The target is a peptidoglycan/xylan/chitin deacetylase of the PgdA/CDA1 family from Bacteroidota, possibly just one domain of it.

Target sequence: MHDAYGGIIRGDTAQRKVALVFTADEYGEGASFILDALHERGVKGGFFLTGNYLRDTANGVAIRRMVNDGHYVGPHSDRHLLYCDWQKRDSLLVSKADFMTDLAANYRELTKWGVNKPDARFFIPPYEWYNRQVVAWSTEQGVQLVNFTPGLRTAADYTYPEMGDRYMDSAALYEQVLAYEARTPNGLNGFIILVHLGTDVRRKDKFYHKLPGLIKELTGKGYVFERIDKLIQ

Starting binder sequence: MSKFERLLEEYKEKLRKKIEEKGSKNVEEAVYDLAEEFVSELGKGLPDEETKALIDEIIYEFTELAEEVLRELEERK

Every structure and every effect on binding described here was computed rather than measured.

The first step put leucine in place of the binder's Glu28, isoleucine in place of Glu57, glycine in place of Glu64 and tyrosine in place of Glu67. On the target, Glu28 had hydrogen-bonded to Ala4's backbone, Glu57 and Glu64 had formed salt bridges with Arg166 and Arg183, and Glu67 had grazed Tyr180. With these edits, the binder was predicted to bind less tightly. Tyr67 settled against the target's Tyr180 and Thr184, but the hydrogen bond and both bridges disappeared. Glycine may also have loosened the third helix, though no single edit could be blamed.

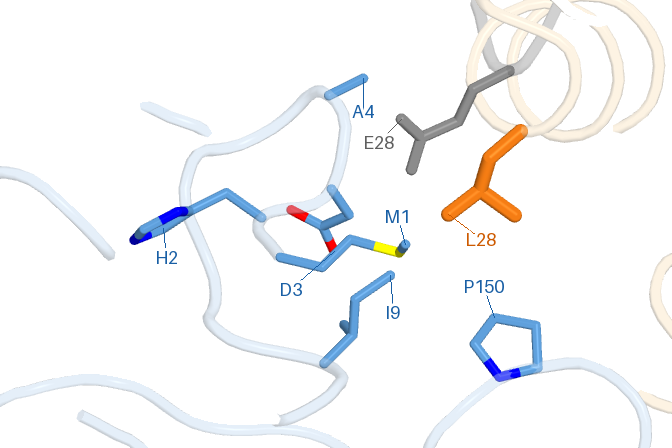
Leucine in place of Glu28 near the target's Asp3, Ala4 and Pro150, with the old side chain gray, the new orange and target residues blue. Only one of the repeated predictions is pictured each time, with dashes for its possible hydrogen bonds; some don't hold up in repeat predictions, and the text doesn't count them.

Still working from the starting binder, we next had aspartate in place of Glu61, a third-helix residue with no steady target contact. Given this edit, the model expected greatly diminished binding. It could no longer place the binder reliably. Contacts did not explain this, although aspartate generally suits helices less well than glutamate.

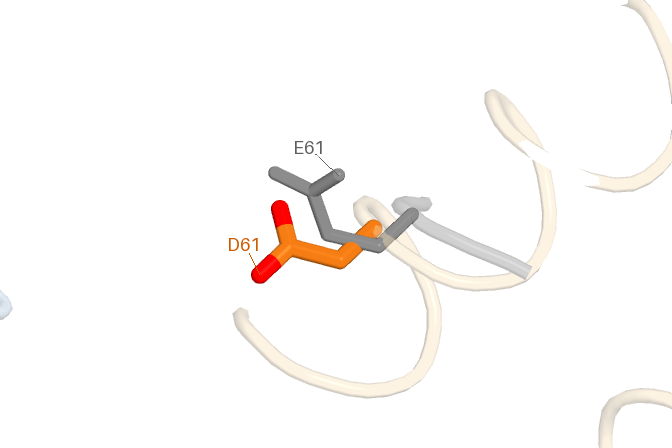
Aspartate in place of Glu61, with no target residue near enough to draw.

Then came aspartate in place of Glu57, the third-helix partner of the target's Arg166. Bearing this substitution, the binder was predicted to bind far less strongly, and no dependable complex emerged. The charge was unchanged, so shorter reach or a less stable helix was the likelier cause.

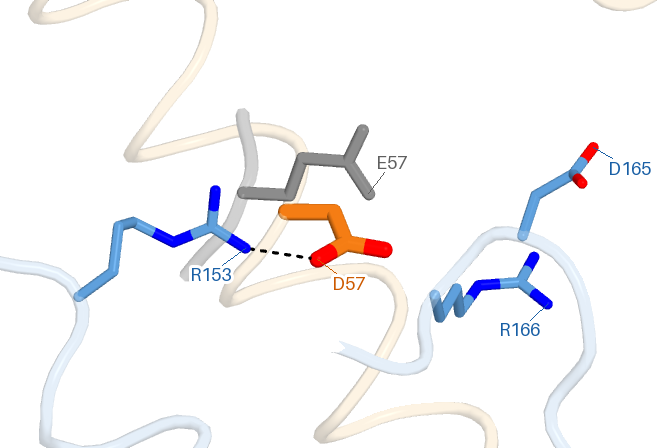
Aspartate in place of Glu57, with the target's Arg153, Asp165 and Arg166.

In the first helix, a step put leucine in place of Phe4, which had rested against the same target arginine. Once leucine was introduced, the modelled binder became much weaker. Leu4 made no lasting target contact, and the binder's Glu28 and Glu49 lost their hydrogen bonds to the target's Ala4 and Tyr158. An aromatic face suits arginine's flat, charged end, and losing it may have shifted the whole binder.

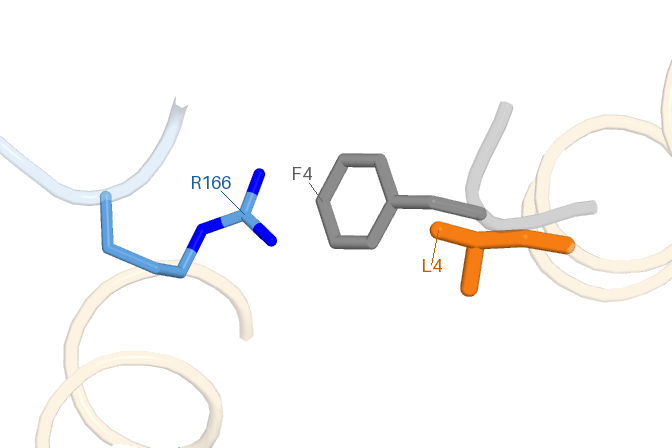
Leucine in place of Phe4, with the target's Arg166.

The next step combined aspartate in place of Tyr32, valine in place of Glu50, leucine in place of Ala53 and aspartate in place of Leu54. Tyr32, in the second helix, had lain against the target's Ala4 and Tyr5, and Glu50 had brushed Met163. Ala53 and Leu54 had both touched Arg166, with Ala53's backbone also hydrogen-bonding to Tyr158. This variant probably bound far worse, since the model found no convincing arrangement. Crowding at position 53, or charges replacing hydrophobic side chains, could have been responsible.

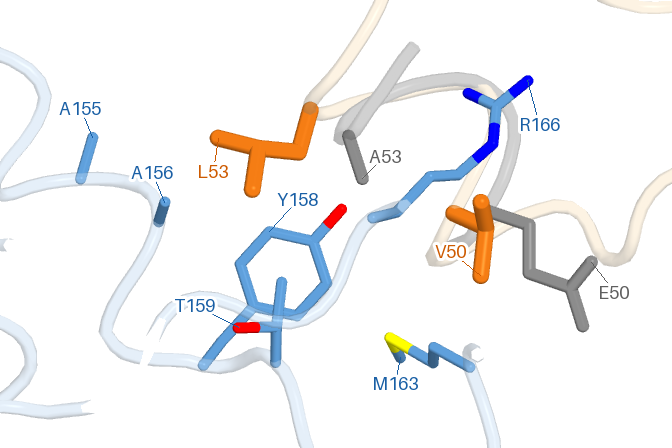
Leucine in place of Ala53 and valine in place of Glu50, with the target's Tyr158, Met163 and Arg166.

Another step brought aspartate in place of Glu36, methionine in place of Val39, arginine in place of Lys44 and serine in place of Asp56. Glu36 had hydrogen-bonded to the backbone of the target's Arg89, Val39 and Asp56 had skimmed Gln87 and Arg153 respectively, and Lys44, in a loop, had no steady partner. With these edits, the binder appeared to bind far less tightly in the model. Its placement was too uncertain for contacts to reveal why.

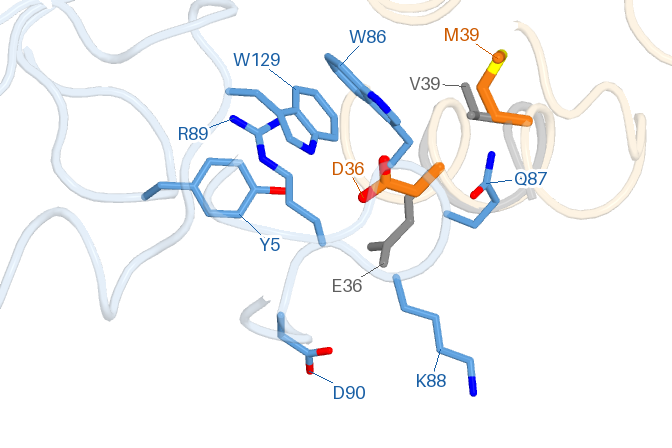
Aspartate in place of Glu36 and methionine in place of Val39, laid onto the parent's pose beside target residues Trp86 to Asp90.

We then had isoleucine in place of Val39, leucine in place of Thr51, glutamine in place of Asp56 and asparagine in place of Tyr60. Val39 and Asp56 had made those glancing contacts, while Thr51 had leaned on the target's Trp86, and Tyr60 on Gly151, Arg153 and Gln176. Given these edits, the model expected improved binding, and this became the parent sequence.

Ile39 still only grazed the target's Gln87, but Leu51 offered Trp86 a more hydrophobic partner, Gln56 reached Phe148, and Asn60 hydrogen-bonded to the backbones of Gly151 and Leu152. The binder's Thr63 also met the target's Pro150. A closer fit along that loop plausibly helped, though the credit belonged to the group.

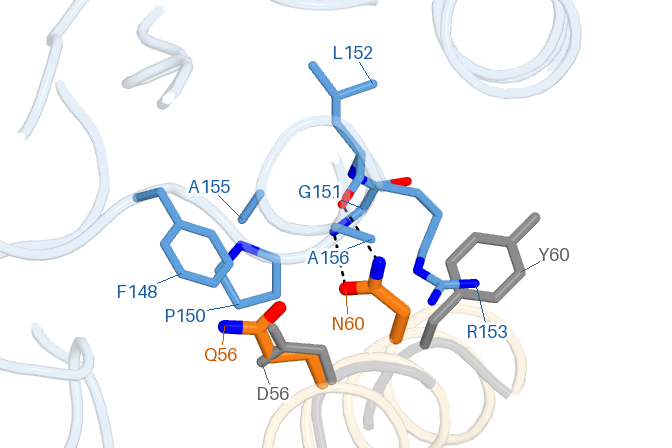
Asparagine in place of Tyr60 and glutamine in place of Asp56, with the target's Phe148, Gly151, Leu152 and Arg153.

Next was histidine in place of Lys52. This third-helix lysine had lain among the target's Trp86, Tyr127 and Tyr158 and formed a salt bridge with Glu128. Bearing histidine, the binder was predicted to bind much less strongly. His52 kept the aromatic neighbors and hydrogen-bonded to Glu128, Tyr158 and Tyr127's backbone, but the bridge was gone. Hydrogen bonds from a mostly neutral ring apparently could not replace a positive charge.

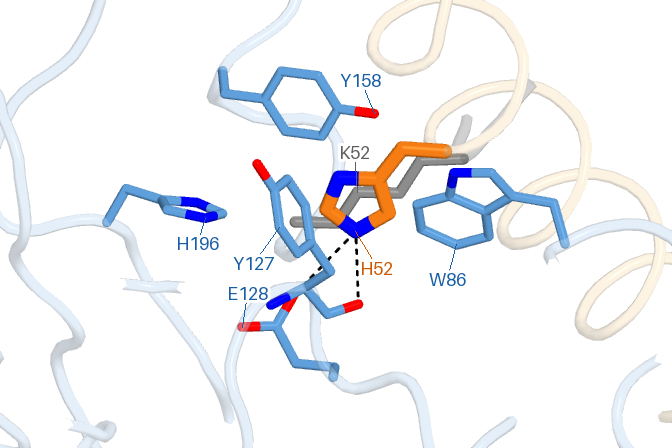
Histidine in place of Lys52, with the target's Trp86, Tyr127, Glu128, Tyr158 and His196.

Nearby, a step put methionine in place of Glu50, which had sat against the target's Met163. Once it was introduced, the modelled binder became neither appreciably tighter nor weaker. Met50 touched both Met163 and Arg166, while the binder's Glu49 lost Met163, so gains and losses may have cancelled. The parent sequence stayed.

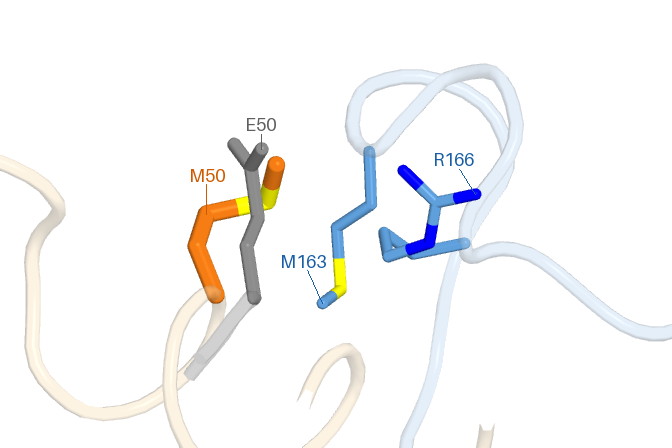
Methionine in place of Glu50, with the target's Met163 and Arg166.

Then came alanine in place of Ile55, whose side chain had pressed against the target's Trp86 and Trp129. The alanine variant probably bound better, by the model's account, and became the parent sequence. Ala55 still touched both tryptophans, while the binder's Ile39 reached Trp86 and Ser40 regained a hydrogen bond to the backbone of the target's Gln87. Some contacts elsewhere lapsed, but the smaller side chain seemed to let the helices seat more comfortably around Trp86.

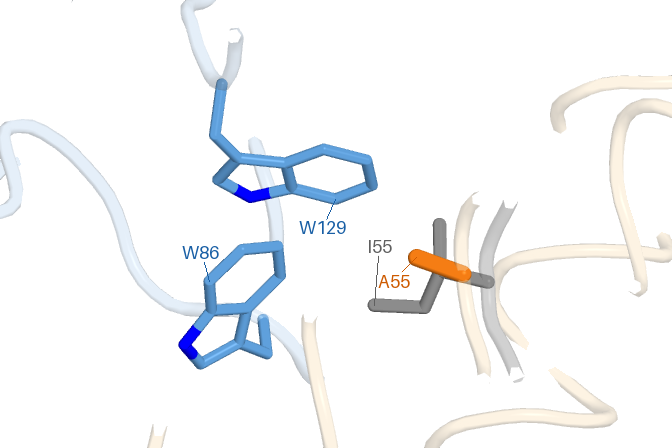
Alanine in place of Ile55, with the target's Trp86 and Trp129.

The following step introduced tryptophan in place of Lys52, methionine in place of Ala53, aspartate in place of Leu54 and asparagine in place of Ile59. Lys52 had by now added a hydrogen bond to the target's His196, Ala53 and Leu54 still met Arg166, and Ile59 had rested on Trp129. With these edits, the binder was predicted to bind far less tightly, and its position became uncertain. Losing the lysine's charge, adding bulk and replacing hydrophobic residues with polar ones were all plausible causes.

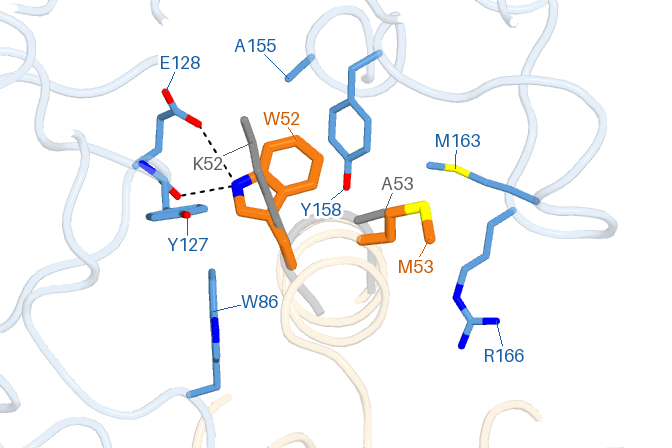
Tryptophan in place of Lys52 and methionine in place of Ala53, with the target's Trp86, Glu128, Tyr158 and Arg166.

Next we had isoleucine in place of Leu54, that neighbor of the target's Arg166. Given this edit, the model expected essentially unaltered binding, and the parent sequence remained. Ile54 kept the contact, suggesting that either hydrophobic shape could lie along the arginine.

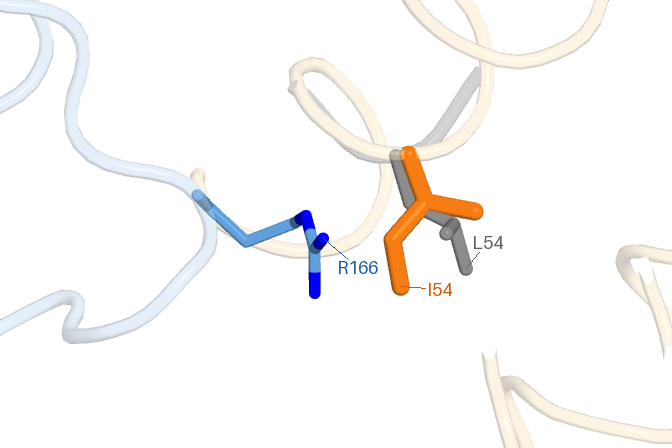
Isoleucine in place of Leu54, with the target's Arg166.

Further along the third helix came valine in place of Glu64, which had formed a salt bridge with the target's Arg183. Bearing valine, the binder was predicted to bind more strongly, and this became the parent sequence. Val64 only brushed the target's Gly151, Tyr180 and Arg183, so contacts did not explain the gain. Perhaps the bridge had been worth little, since charged groups give up favorable interactions with water to pair.

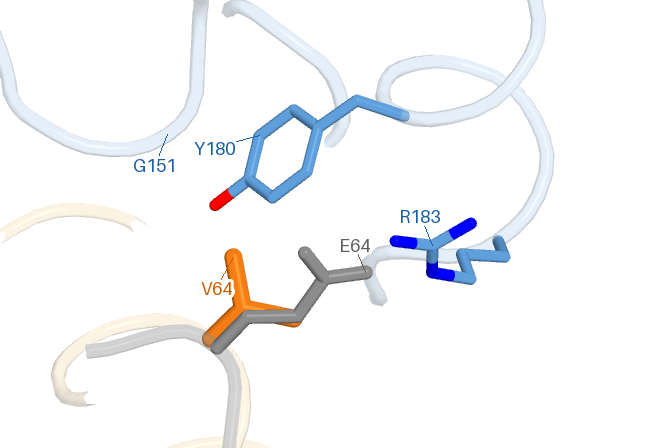
Valine in place of Glu64, with the target's Gly151, Tyr180 and Arg183.

Back in the second helix, a step put aspartate alone in place of Glu36, which had been lying against the target's Gln87 and Lys88. Once it was introduced, the modelled binder became neither clearly tighter nor weaker, and the edit was not kept. Asp36 made only light contacts, while the binder's Gln56 gained hydrogen bonds to the backbones of the target's Ala155 and Ala156. This parent, at least, seemed to tolerate the shorter acid.

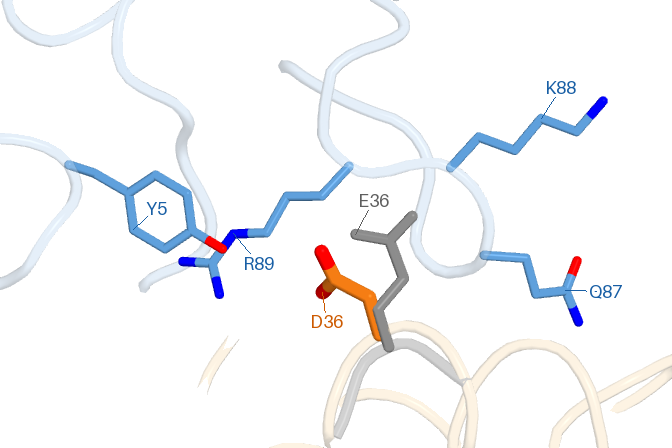
Aspartate in place of Glu36, with the target's Tyr5, Gln87, Lys88 and Arg89.

Histidine in place of Lys52 then returned on this newer parent sequence, where the lysine had held the target's Glu128 and His196 amid the aromatic rings. The variant probably bound worse, according to the model, and was set aside. His52 again traded the salt bridge for hydrogen bonds, and the binder's Glu49 lost its backbone bond to the target's Tyr158. The penalty was smaller than before, but again pointed to the charge.

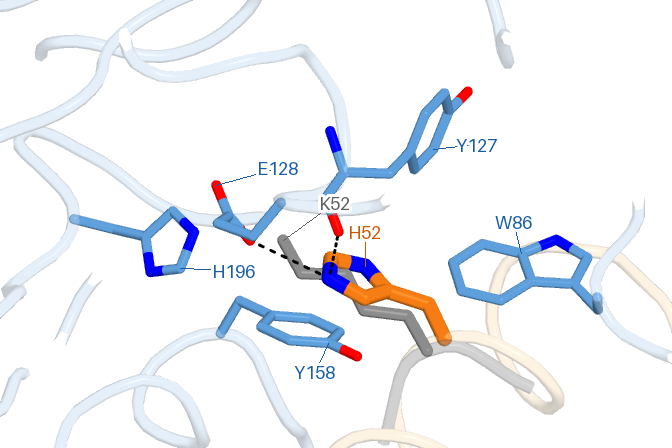
Histidine in place of Lys52, with the target's Trp86, Tyr127, Glu128, Tyr158 and His196.

Another step combined aspartate in place of Glu36, lysine in place of Glu49, phenylalanine in place of Leu51 and methionine in place of Ile59. On the target, Glu36 had touched Gln87 and Lys88, Glu49 had met Tyr158 and Met163, Leu51 had leaned on Trp86, and Ile59 on Trp129. With these edits, the binder appeared to bind less tightly in the model, so the parent sequence stood.

Asp36 gained a salt bridge with the target's Arg89, Lys49 kept the backbone bond to Tyr158, and Phe51 stayed on Trp86. However, Met59 moved from Trp129 to Pro150, and the binder's Ala55 lost Trp86. Since Asp36 alone had been neutral, the other edits were likelier culprits, perhaps by disturbing the fit against the tryptophans.

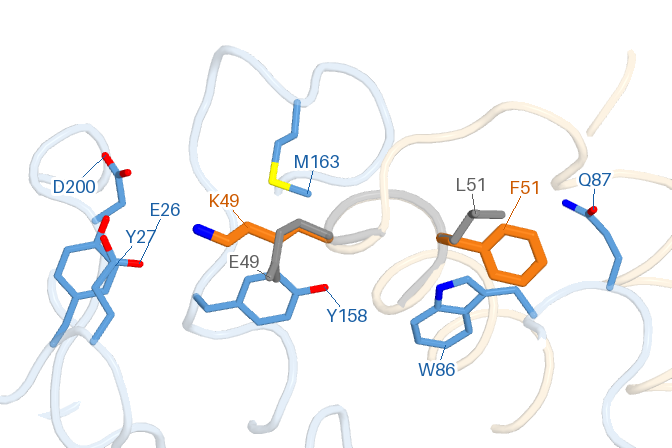
Lysine in place of Glu49 and phenylalanine in place of Leu51, with the target's Trp86, Tyr158 and Met163.

The best design overall therefore carried Ile39, Leu51, Ala55, Gln56, Asn60 and Val64. It was predicted to bind far better than the starting binder, with a confidently modelled interface.

Final binder sequence: MSKFERLLEEYKEKLRKKIEEKGSKNVEEAVYDLAEEFISELGKGLPDEELKALAQEIINEFTVLAEEVLRELEERK

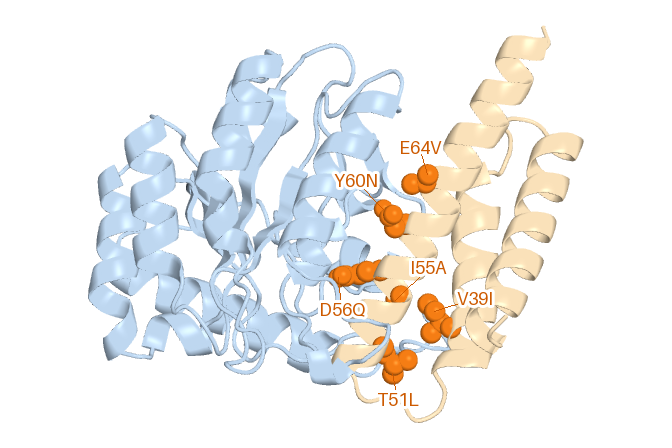
The final complex, with the target pale blue, the binder pale orange and side chains that differ from the start as orange spheres.

So what did this target want? The predictions favored an interface carried mainly by the binder's third helix, with lysine at 52 reaching through the target's aromatic rings to Glu128. Against the target's Trp86 and Trp129, they favored a small alanine at 55, flanked by Leu51 and Ile59. Around the target's Arg166, they favored an aromatic ring at binder position 4, glutamate at 57 and leucine or isoleucine at 54, with Ala53 retained. Neutral amides at 56 and 60 suited the target's stretch from Phe148 to Arg153, though they were tested only in a group, and valine was preferred to glutamate at 64.

The predictions argued against histidine at 52, leucine at 4 and aspartate at 57 or 61. Bulk at 53 and aspartate at 54 were suspect but never isolated, while positions 36 and 50 allowed some freedom. Extra hydrogen bonds or salt bridges did not by themselves ensure better predicted binding.